Nanobody substitutions against the molybdopterin synthase sulfur carrier subunit

The target was a bacterial molybdopterin synthase sulfur carrier subunit.

Target sequence: MVEAKVQFFGPVRGIVRKKEQIVVLDDGATLRGLLEELGRSNGPEFQCYIVVEGATLNPALLVALNGQSVDRIQNLDTPLPHGSVVDVMLAVPIKGG

Starting nanobody, numbered sequentially along the chain: QVQLVESGGGLVQPRGSLRLSCAASGFTLSDAYVSWYRQAPGKEREMVSTIFRRGDYTNYSDSVKGRFTISRDNAKNTVYLHMNSLKPEDTAVYYCNAETYDYDPWGQGTQVTVSS

Predicted complex (target, then binder):
Amino acid sequence: MVEAKVQFFGPVRGIVRKKEQIVVLDDGATLRGLLEELGRSNGPEFQCYIVVEGATLNPALLVALNGQSVDRIQNLDTPLPHGSVVDVMLAVPIKGG
Amino acid sequence: QVQLVESGGGLVQPRGSLRLSCAASGFTLSDAYVSWYRQAPGKEREMVSTIFRRGDYTNYSDSVKGRFTISRDNAKNTVYLHMNSLKPEDTAVYYCNAETYDYDPWGQGTQVTVSS
Repeated sequence: MVEAKVQFFGPVRGIVRKKEQIVVLDDGATLRGLLEELGRSNGPEFQCYIVVEGATLNPALLVALNGQSVDRIQNLDTPLPHGSVVDVMLAVPIKGG
Repeated sequence: QVQLVESGGGLVQPRGSLRLSCAASGFTLSDAYVSWYRQAPGKEREMVSTIFRRGDYTNYSDSVKGRFTISRDNAKNTVYLHMNSLKPEDTAVYYCNAETYDYDPWGQGTQVTVSS
């Protein structure tokens, strides 16, 4: 079993309505599998940022695995270490308010 | 008390260089996503650059890419914005923001003026 802690930063919290999420996956699970589970569990607004067809994430979604940025094309299928920390945020400009 | 203080702004000639500092107290900057924003008079605040927590990835707006460099010095609990090849359109108040698990503080800003 692989346990990962997902931490949400910035405006994405308004979409998922939480600061973090603990995800438990089967052995050999990948970052792709984690992101697909996040899409399933966080509703359709968030799911539209998770693009699994073609192995590409929405460019507005920033992901870091254990403090390092993720190559959206080459690293999604790397197995997750147990106890991984995955950061998720949206790279959106702040509009005047 | 959680605080960010920007410094290093000033008046500079076109094509000049300037280094801004964002010093944190009350929390550890290496645990934050730290961004520089700027706001020119009459315009909306816009993102300039972000450094990921723990320091291995940086992102830049297209308008500054290749000219500005963001970096972090964990020993000084400080993030820098190294600005090169400055242009009059870079004139703005520059703000530092940190997004942490618990806090999202902003600094009070530092003025950068690029004159001909």

All structures and outcomes described here were computed, not measured, and may not reflect real binding.

The first candidate had glycine in place of Tyr57, in the binder's CDR2. The tyrosine had no reliable contacts, since the starting nanobody could not be placed on the target with confidence. The substitution was expected to strengthen the complex, and this became the parent sequence. Gly57 only grazed target Ser69, so the benefit probably came from removing a bulky ring.

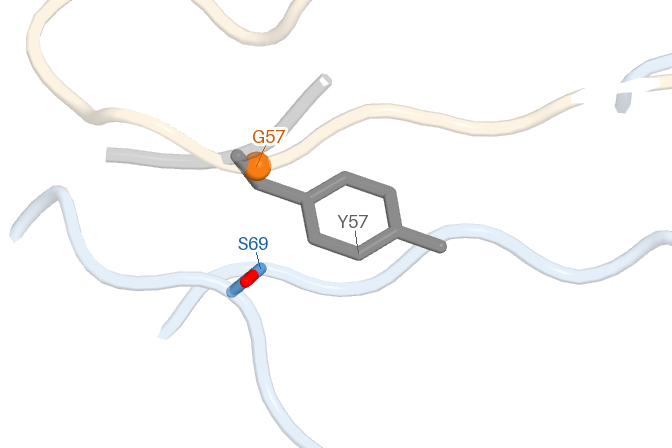
Glycine in place of Tyr57 near target Ser69, with the old side chain gray, the new residue orange and the target blue. The close-ups each come from a single predicted structure, whose polar contacts are dashed; the description keeps to bonds found in a majority of the models.

The next candidate combined histidine in place of Asn59 (CDR2) with phenylalanine in place of Tyr101 (CDR3). Asn59 had rested on target Leu62. Tyr101 had lain against target Lys19, with a backbone hydrogen bond to it and a hydrogen bond to Glu20. The predicted effect was better binding, and both substitutions were kept. His59 reached target Ala91 as well as Leu62. Phe101 gave up the Glu20 hydrogen bond but nestled against target Gln7, Lys19 and Glu20, with backbone hydrogen bonds to Arg13 and Lys19. Broader packing at either position could have been responsible.

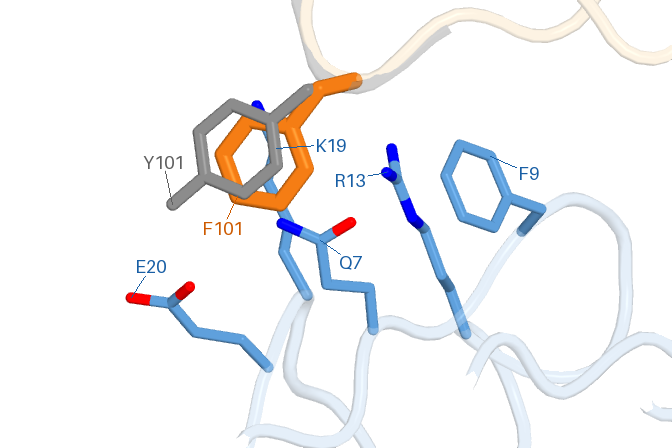
Phenylalanine in place of Tyr101, with target Gln7, Phe9, Arg13, Lys19 and Glu20.

Leucine in place of Phe52 was then paired with aspartate in place of Gly57, both in CDR2. Phe52 had covered target Leu62, Ala64 and Ser69, while Gly57 had brushed Ser69. Relative to the parent sequence, the pair greatly weakened the predicted association and was dropped. The nanobody could no longer be positioned reliably, leaving no contacts to interpret. Losing the ring, adding a charge beside it, or both may have been to blame.

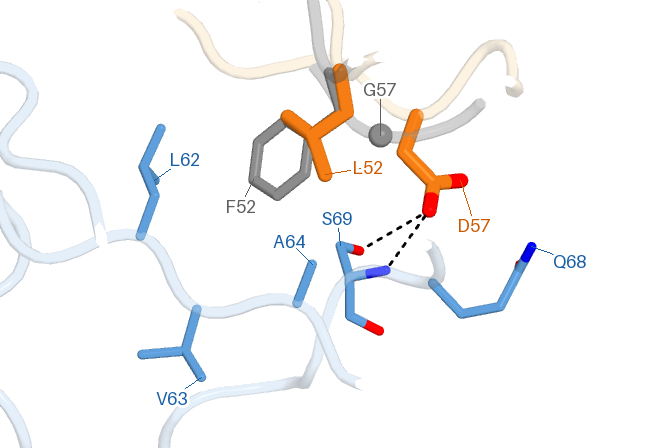
Leucine in place of Phe52 and aspartate in place of Gly57, with target Leu62, Val63, Ala64, Gln68 and Ser69.

Another candidate had leucine in place of Phe52 together with phenylalanine in place of Tyr33 (CDR1). Tyr33 had sat against target Phe9, Asp87 and Met89 and hydrogen-bonded to Asp87. The modelled interface was plausibly less stable, and neither substitution was kept. Phe33 preserved the packing but lacked the hydroxyl for the hydrogen bond, and Leu52 fell short of target Ala64. Binder Arg45 also lost its backbone hydrogen bond to target Ile94. Since Leu52 allowed a defined complex here, Asp57 had probably contributed to the previous result.

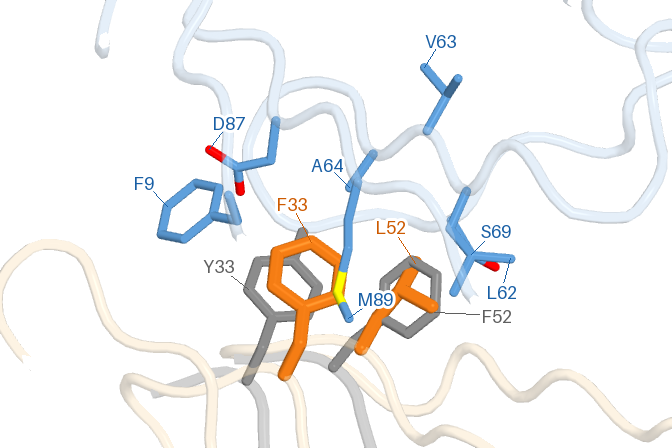
Phenylalanine in place of Tyr33 and leucine in place of Phe52, with target Phe9, Leu62, Val63, Ala64, Ser69, Asp87 and Met89.

Aspartate in place of Glu99 shortened a CDR3 side chain that had leaned on target Phe9 and Gly10. The computed verdict for binding was improvement, and the substitution entered the parent sequence. Asp99 stayed on Phe9, hydrogen-bonded to the Gly10 backbone and formed a salt bridge with target Arg13. Binder Phe101 now reached Phe9 too. The shorter side chain apparently held the same charge where it could find polar partners.

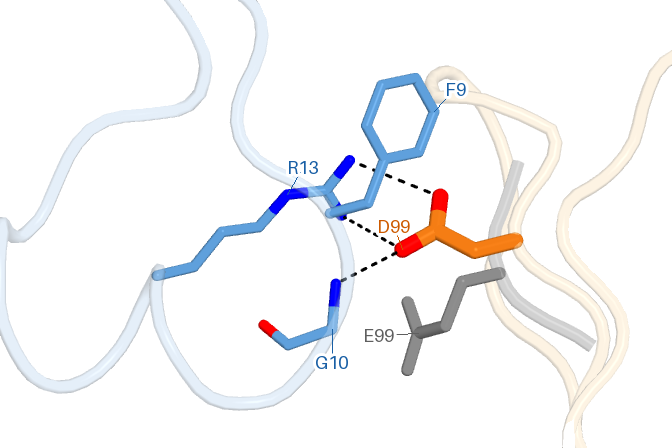
Aspartate in place of Glu99, with target Phe9, Gly10 and Arg13.

Methionine in place of Phe52 came next, replacing a ring that in this parent sequence contacted target Ala64 and Ser69. The variant was predicted to lose affinity and was set aside. Met52 touched the same residues, so its contacts did not explain the loss. A flexible chain may have covered this patch less well than a flat, rigid ring.

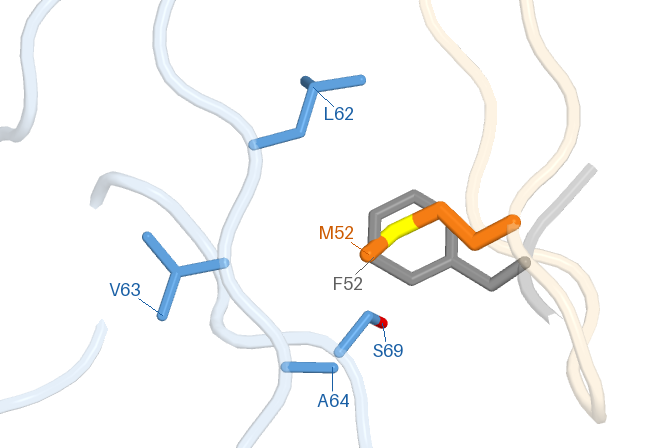
Methionine in place of Phe52, with target Leu62, Val63, Ala64 and Ser69.

Asparagine in place of His59 was combined with arginine in place of Phe101. His59 had touched target Leu62 and Ala91, and Phe101 had lain among target Gln7, Phe9, Lys19 and Glu20. The pair was expected to weaken the complex, and the parent sequence stood. Asn59 lost Ala91. Arg101 gained a salt bridge with Glu20 and a hydrogen bond to Gln7, but came near the like charge of target Lys5 and lost the backbone hydrogen bond to Arg13. The new polar contacts seemed not to repay the combined costs.

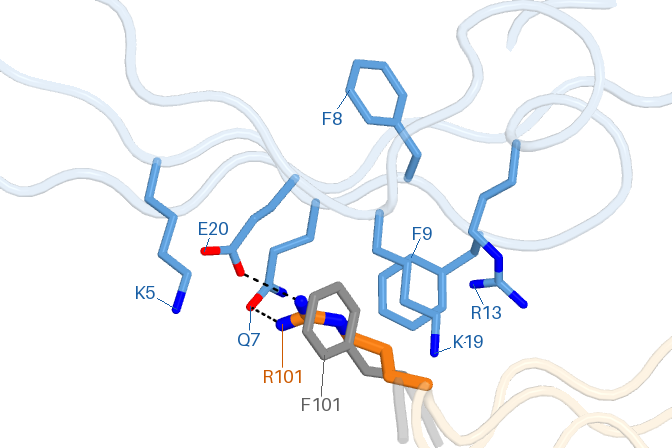
Arginine in place of Phe101, with target Lys5, Gln7, Phe8, Phe9, Arg13, Lys19 and Glu20.

Isoleucine in place of His59 altered only the residue spanning target Leu62 and Ala91. Its predicted effect was a large reduction in binding, and it was not kept. Ile59 held on to Leu62 but missed Ala91, while binder Met47 lost Ala91 and binder Glu44 lost target Pro93. The branched side chain may have shifted the framework against the target's C-terminal stretch, suggesting that shape mattered more here than hydrophobicity.

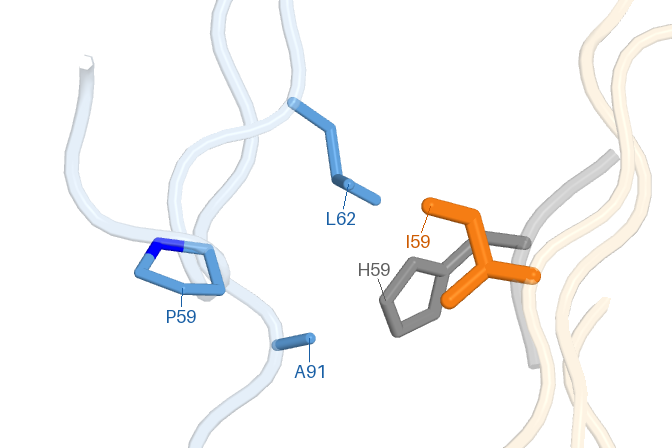
Isoleucine in place of His59, with target Pro59, Leu62 and Ala91.

A further candidate carried serine in place of Gly55 and alanine in place of Gly57. These CDR2 glycines had only skimmed the target, Gly55 at Gly67 and Gln68, and Gly57 at Ser69. Relative to the parent sequence, the pair strengthened the predicted association, and both were carried forward. Ser55 and Ala57 still made only faint contact, with Gly67 and Ser69 respectively, but binder Phe52 regained target Leu62. Replacing glycines with small side chains may have steadied the loop, although neither was tested alone.

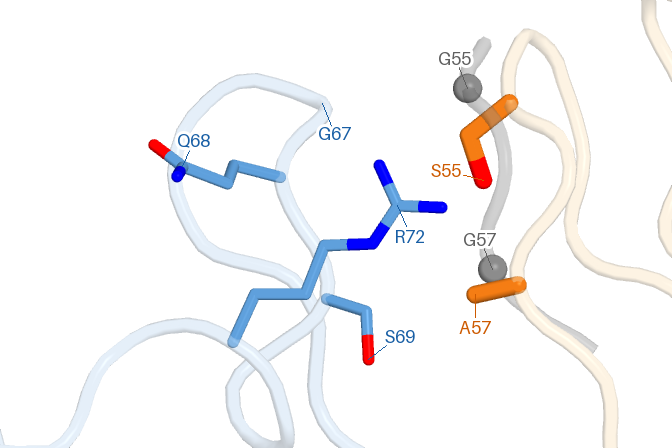
Serine in place of Gly55 and alanine in place of Gly57, with target Gly67, Gln68, Ser69 and Arg72.

Arginine in place of Asp102 reversed the charge of a CDR3 residue in marginal contact with target Lys19. The modelled interface was plausibly as stable as before, and the parent sequence was retained. Arg102 was just as loosely engaged with Lys19, probably too peripheral for its charge to matter.

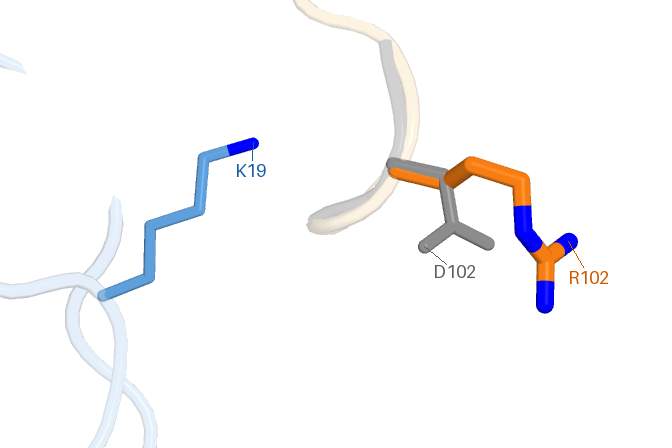
Arginine in place of Asp102, with target Lys19.

Leucine in place of Thr50 enlarged a CDR2 residue that had rested against target Met89. The computed verdict for binding was essentially no change, and it was not adopted. Leu50 met target Leu62 instead, while binder Phe52 switched from Leu62 to Met89. The neighbours appeared to have traded hydrophobic partners for no net gain.

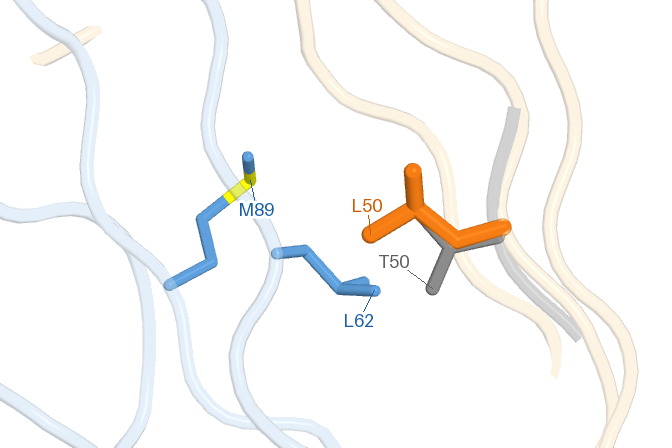
Leucine in place of Thr50, with target Leu62 and Met89.

Tyrosine in place of Phe52 was tried with glutamate in place of Asp99. Phe52 had covered target Leu62, Ala64 and Ser69, and Asp99 had engaged target Phe9, Gly10 and Arg13. The variant was predicted to lose affinity and was discarded. Tyr52 lost Leu62, and Glu99 merely touched Gly10, without the hydrogen bond or salt bridge. Binder Phe101 also lost target Phe9 and its backbone hydrogen bond to Lys19. This fitted the earlier preference for aspartate, leaving the tyrosine's own effect uncertain.

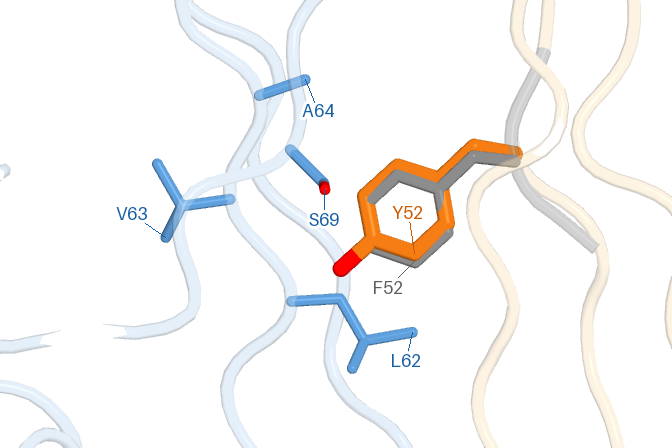
Tyrosine in place of Phe52, with target Leu62, Val63, Ala64 and Ser69.

Serine in place of Phe52 removed the ring from target Leu62, Ala64 and Ser69. It was expected to weaken the complex and was not kept. Ser52 scarcely reached Leu62 and Ser69. New hydrogen bonds, from binder Ser55 to target Ser69 and from binder His59 to the backbone of target Pro59, apparently could not replace the lost nonpolar cover.

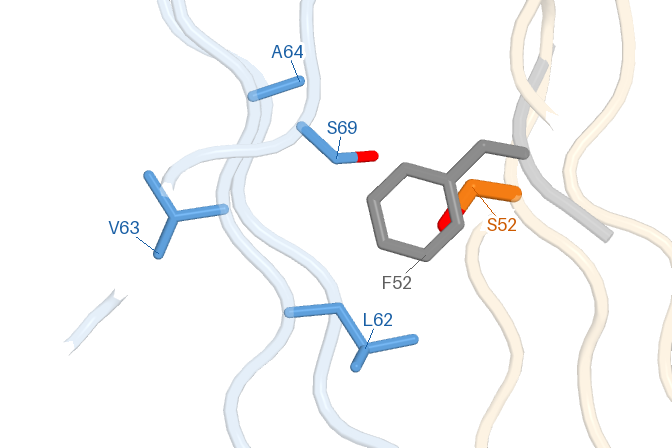
Serine in place of Phe52, with target Leu62, Val63, Ala64 and Ser69.

Methionine in place of Phe52 was then joined by tyrosine in place of Asp99, again changing the ring over target Leu62, Ala64 and Ser69 and the acid beside target Phe9, Gly10 and Arg13. The predicted effect was much poorer binding, so the parent sequence stayed. Met52 missed Ala64. Tyr99 lay against target Gly10, Pro11 and Met89 without the aspartate's polar bonds, and binder Arg45 lost its backbone hydrogen bond to target Ile94. Methionine alone had cost less in an earlier parent sequence, so the bulky tyrosine probably added to the damage.

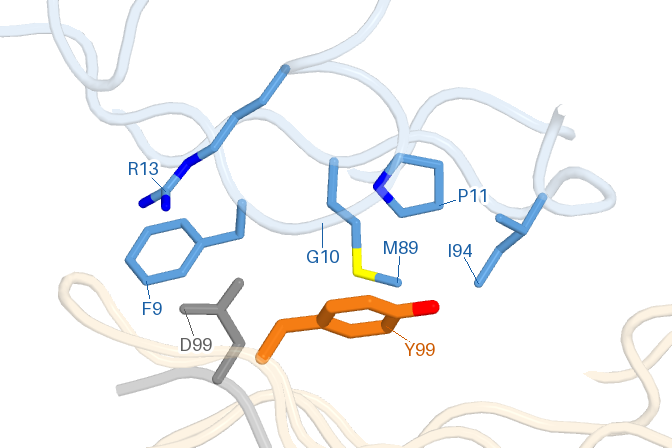
Tyrosine in place of Asp99, with target Phe9, Gly10, Pro11, Arg13, Met89 and Ile94.

Serine in place of Asp104 removed a CDR3 charge that had only just reached target Arg13. Relative to the parent sequence, it did not appreciably alter the predicted association and was not adopted. Ser104 made no lasting target contact. Binder Asp99 lost its salt bridge with Arg13, while binder Asp102 gained one with target Lys19, and these may have offset each other.

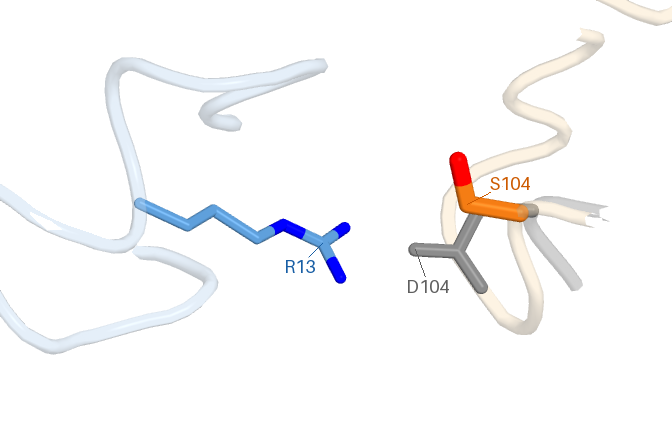
Serine in place of Asp104, with target Arg13.

Aspartate in place of Ser35 changed a CDR1 residue lying lightly against target Met89. The modelled interface was plausibly less stable, and the substitution was dropped. Asp35 touched Met89 just as lightly, so the contacts gave no explanation. An unpaired charge beside a nonpolar side chain may have been costly.

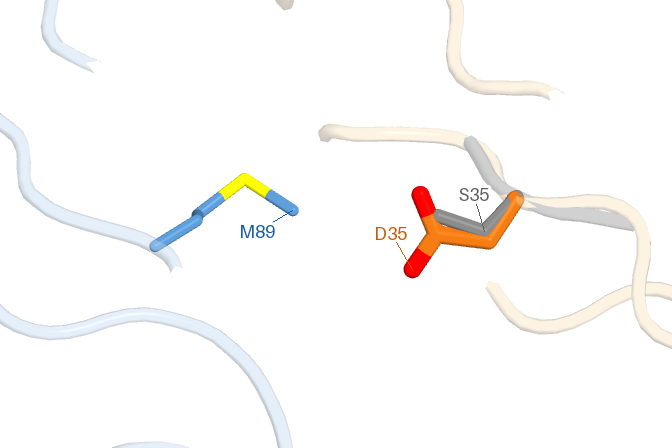
Aspartate in place of Ser35, with target Met89.

The best design carried Ser55, Ala57, His59, Asp99 and Phe101. It was predicted to bind far better than the starting nanobody, with a confidently modelled interface.

Final sequence: QVQLVESGGGLVQPRGSLRLSCAASGFTLSDAYVSWYRQAPGKEREMVSTIFRRSDATHYSDSVKGRFTISRDNAKNTVYLHMNSLKPEDTAVYYCNADTFDYDPWGQGTQVTVSS

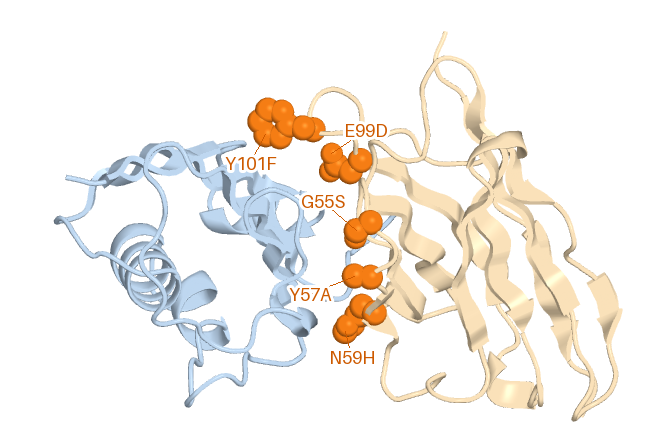
The whole final complex, with the target pale blue, the binder pale orange and the side chains that differ from the start as orange spheres.

Overall, the predictions favored rings on the target's exposed strands. Binder Phe52 covered target Leu62, Ala64 and Ser69, and every candidate that replaced it fared worse. Binder His59 spanned target Leu62 and Ala91, where isoleucine did especially poorly. Binder Tyr33 met target Phe9, Asp87 and Met89, and binder Phe101 met target Gln7, Phe9, Lys19 and Glu20, although neither was varied alone. Position 99 called for a short acid that could hydrogen-bond to the backbone of target Gly10 near Arg13. Binder framework residues Tyr37, Glu44, Arg45, Met47 and Trp106 held the target's C-terminal stretch from Ala91 to Lys95, and several poorer candidates loosened those contacts.

The predictions also favored small, uncharged residues at binder positions 55 and 57, and were indifferent to the substitutions tried at 50, 102 and 104. They argued against bulk at 57, longer side chains at 99 and an acid at 35. They also cautioned against an acid at 57 and arginine at 101, though each was seen only alongside another substitution.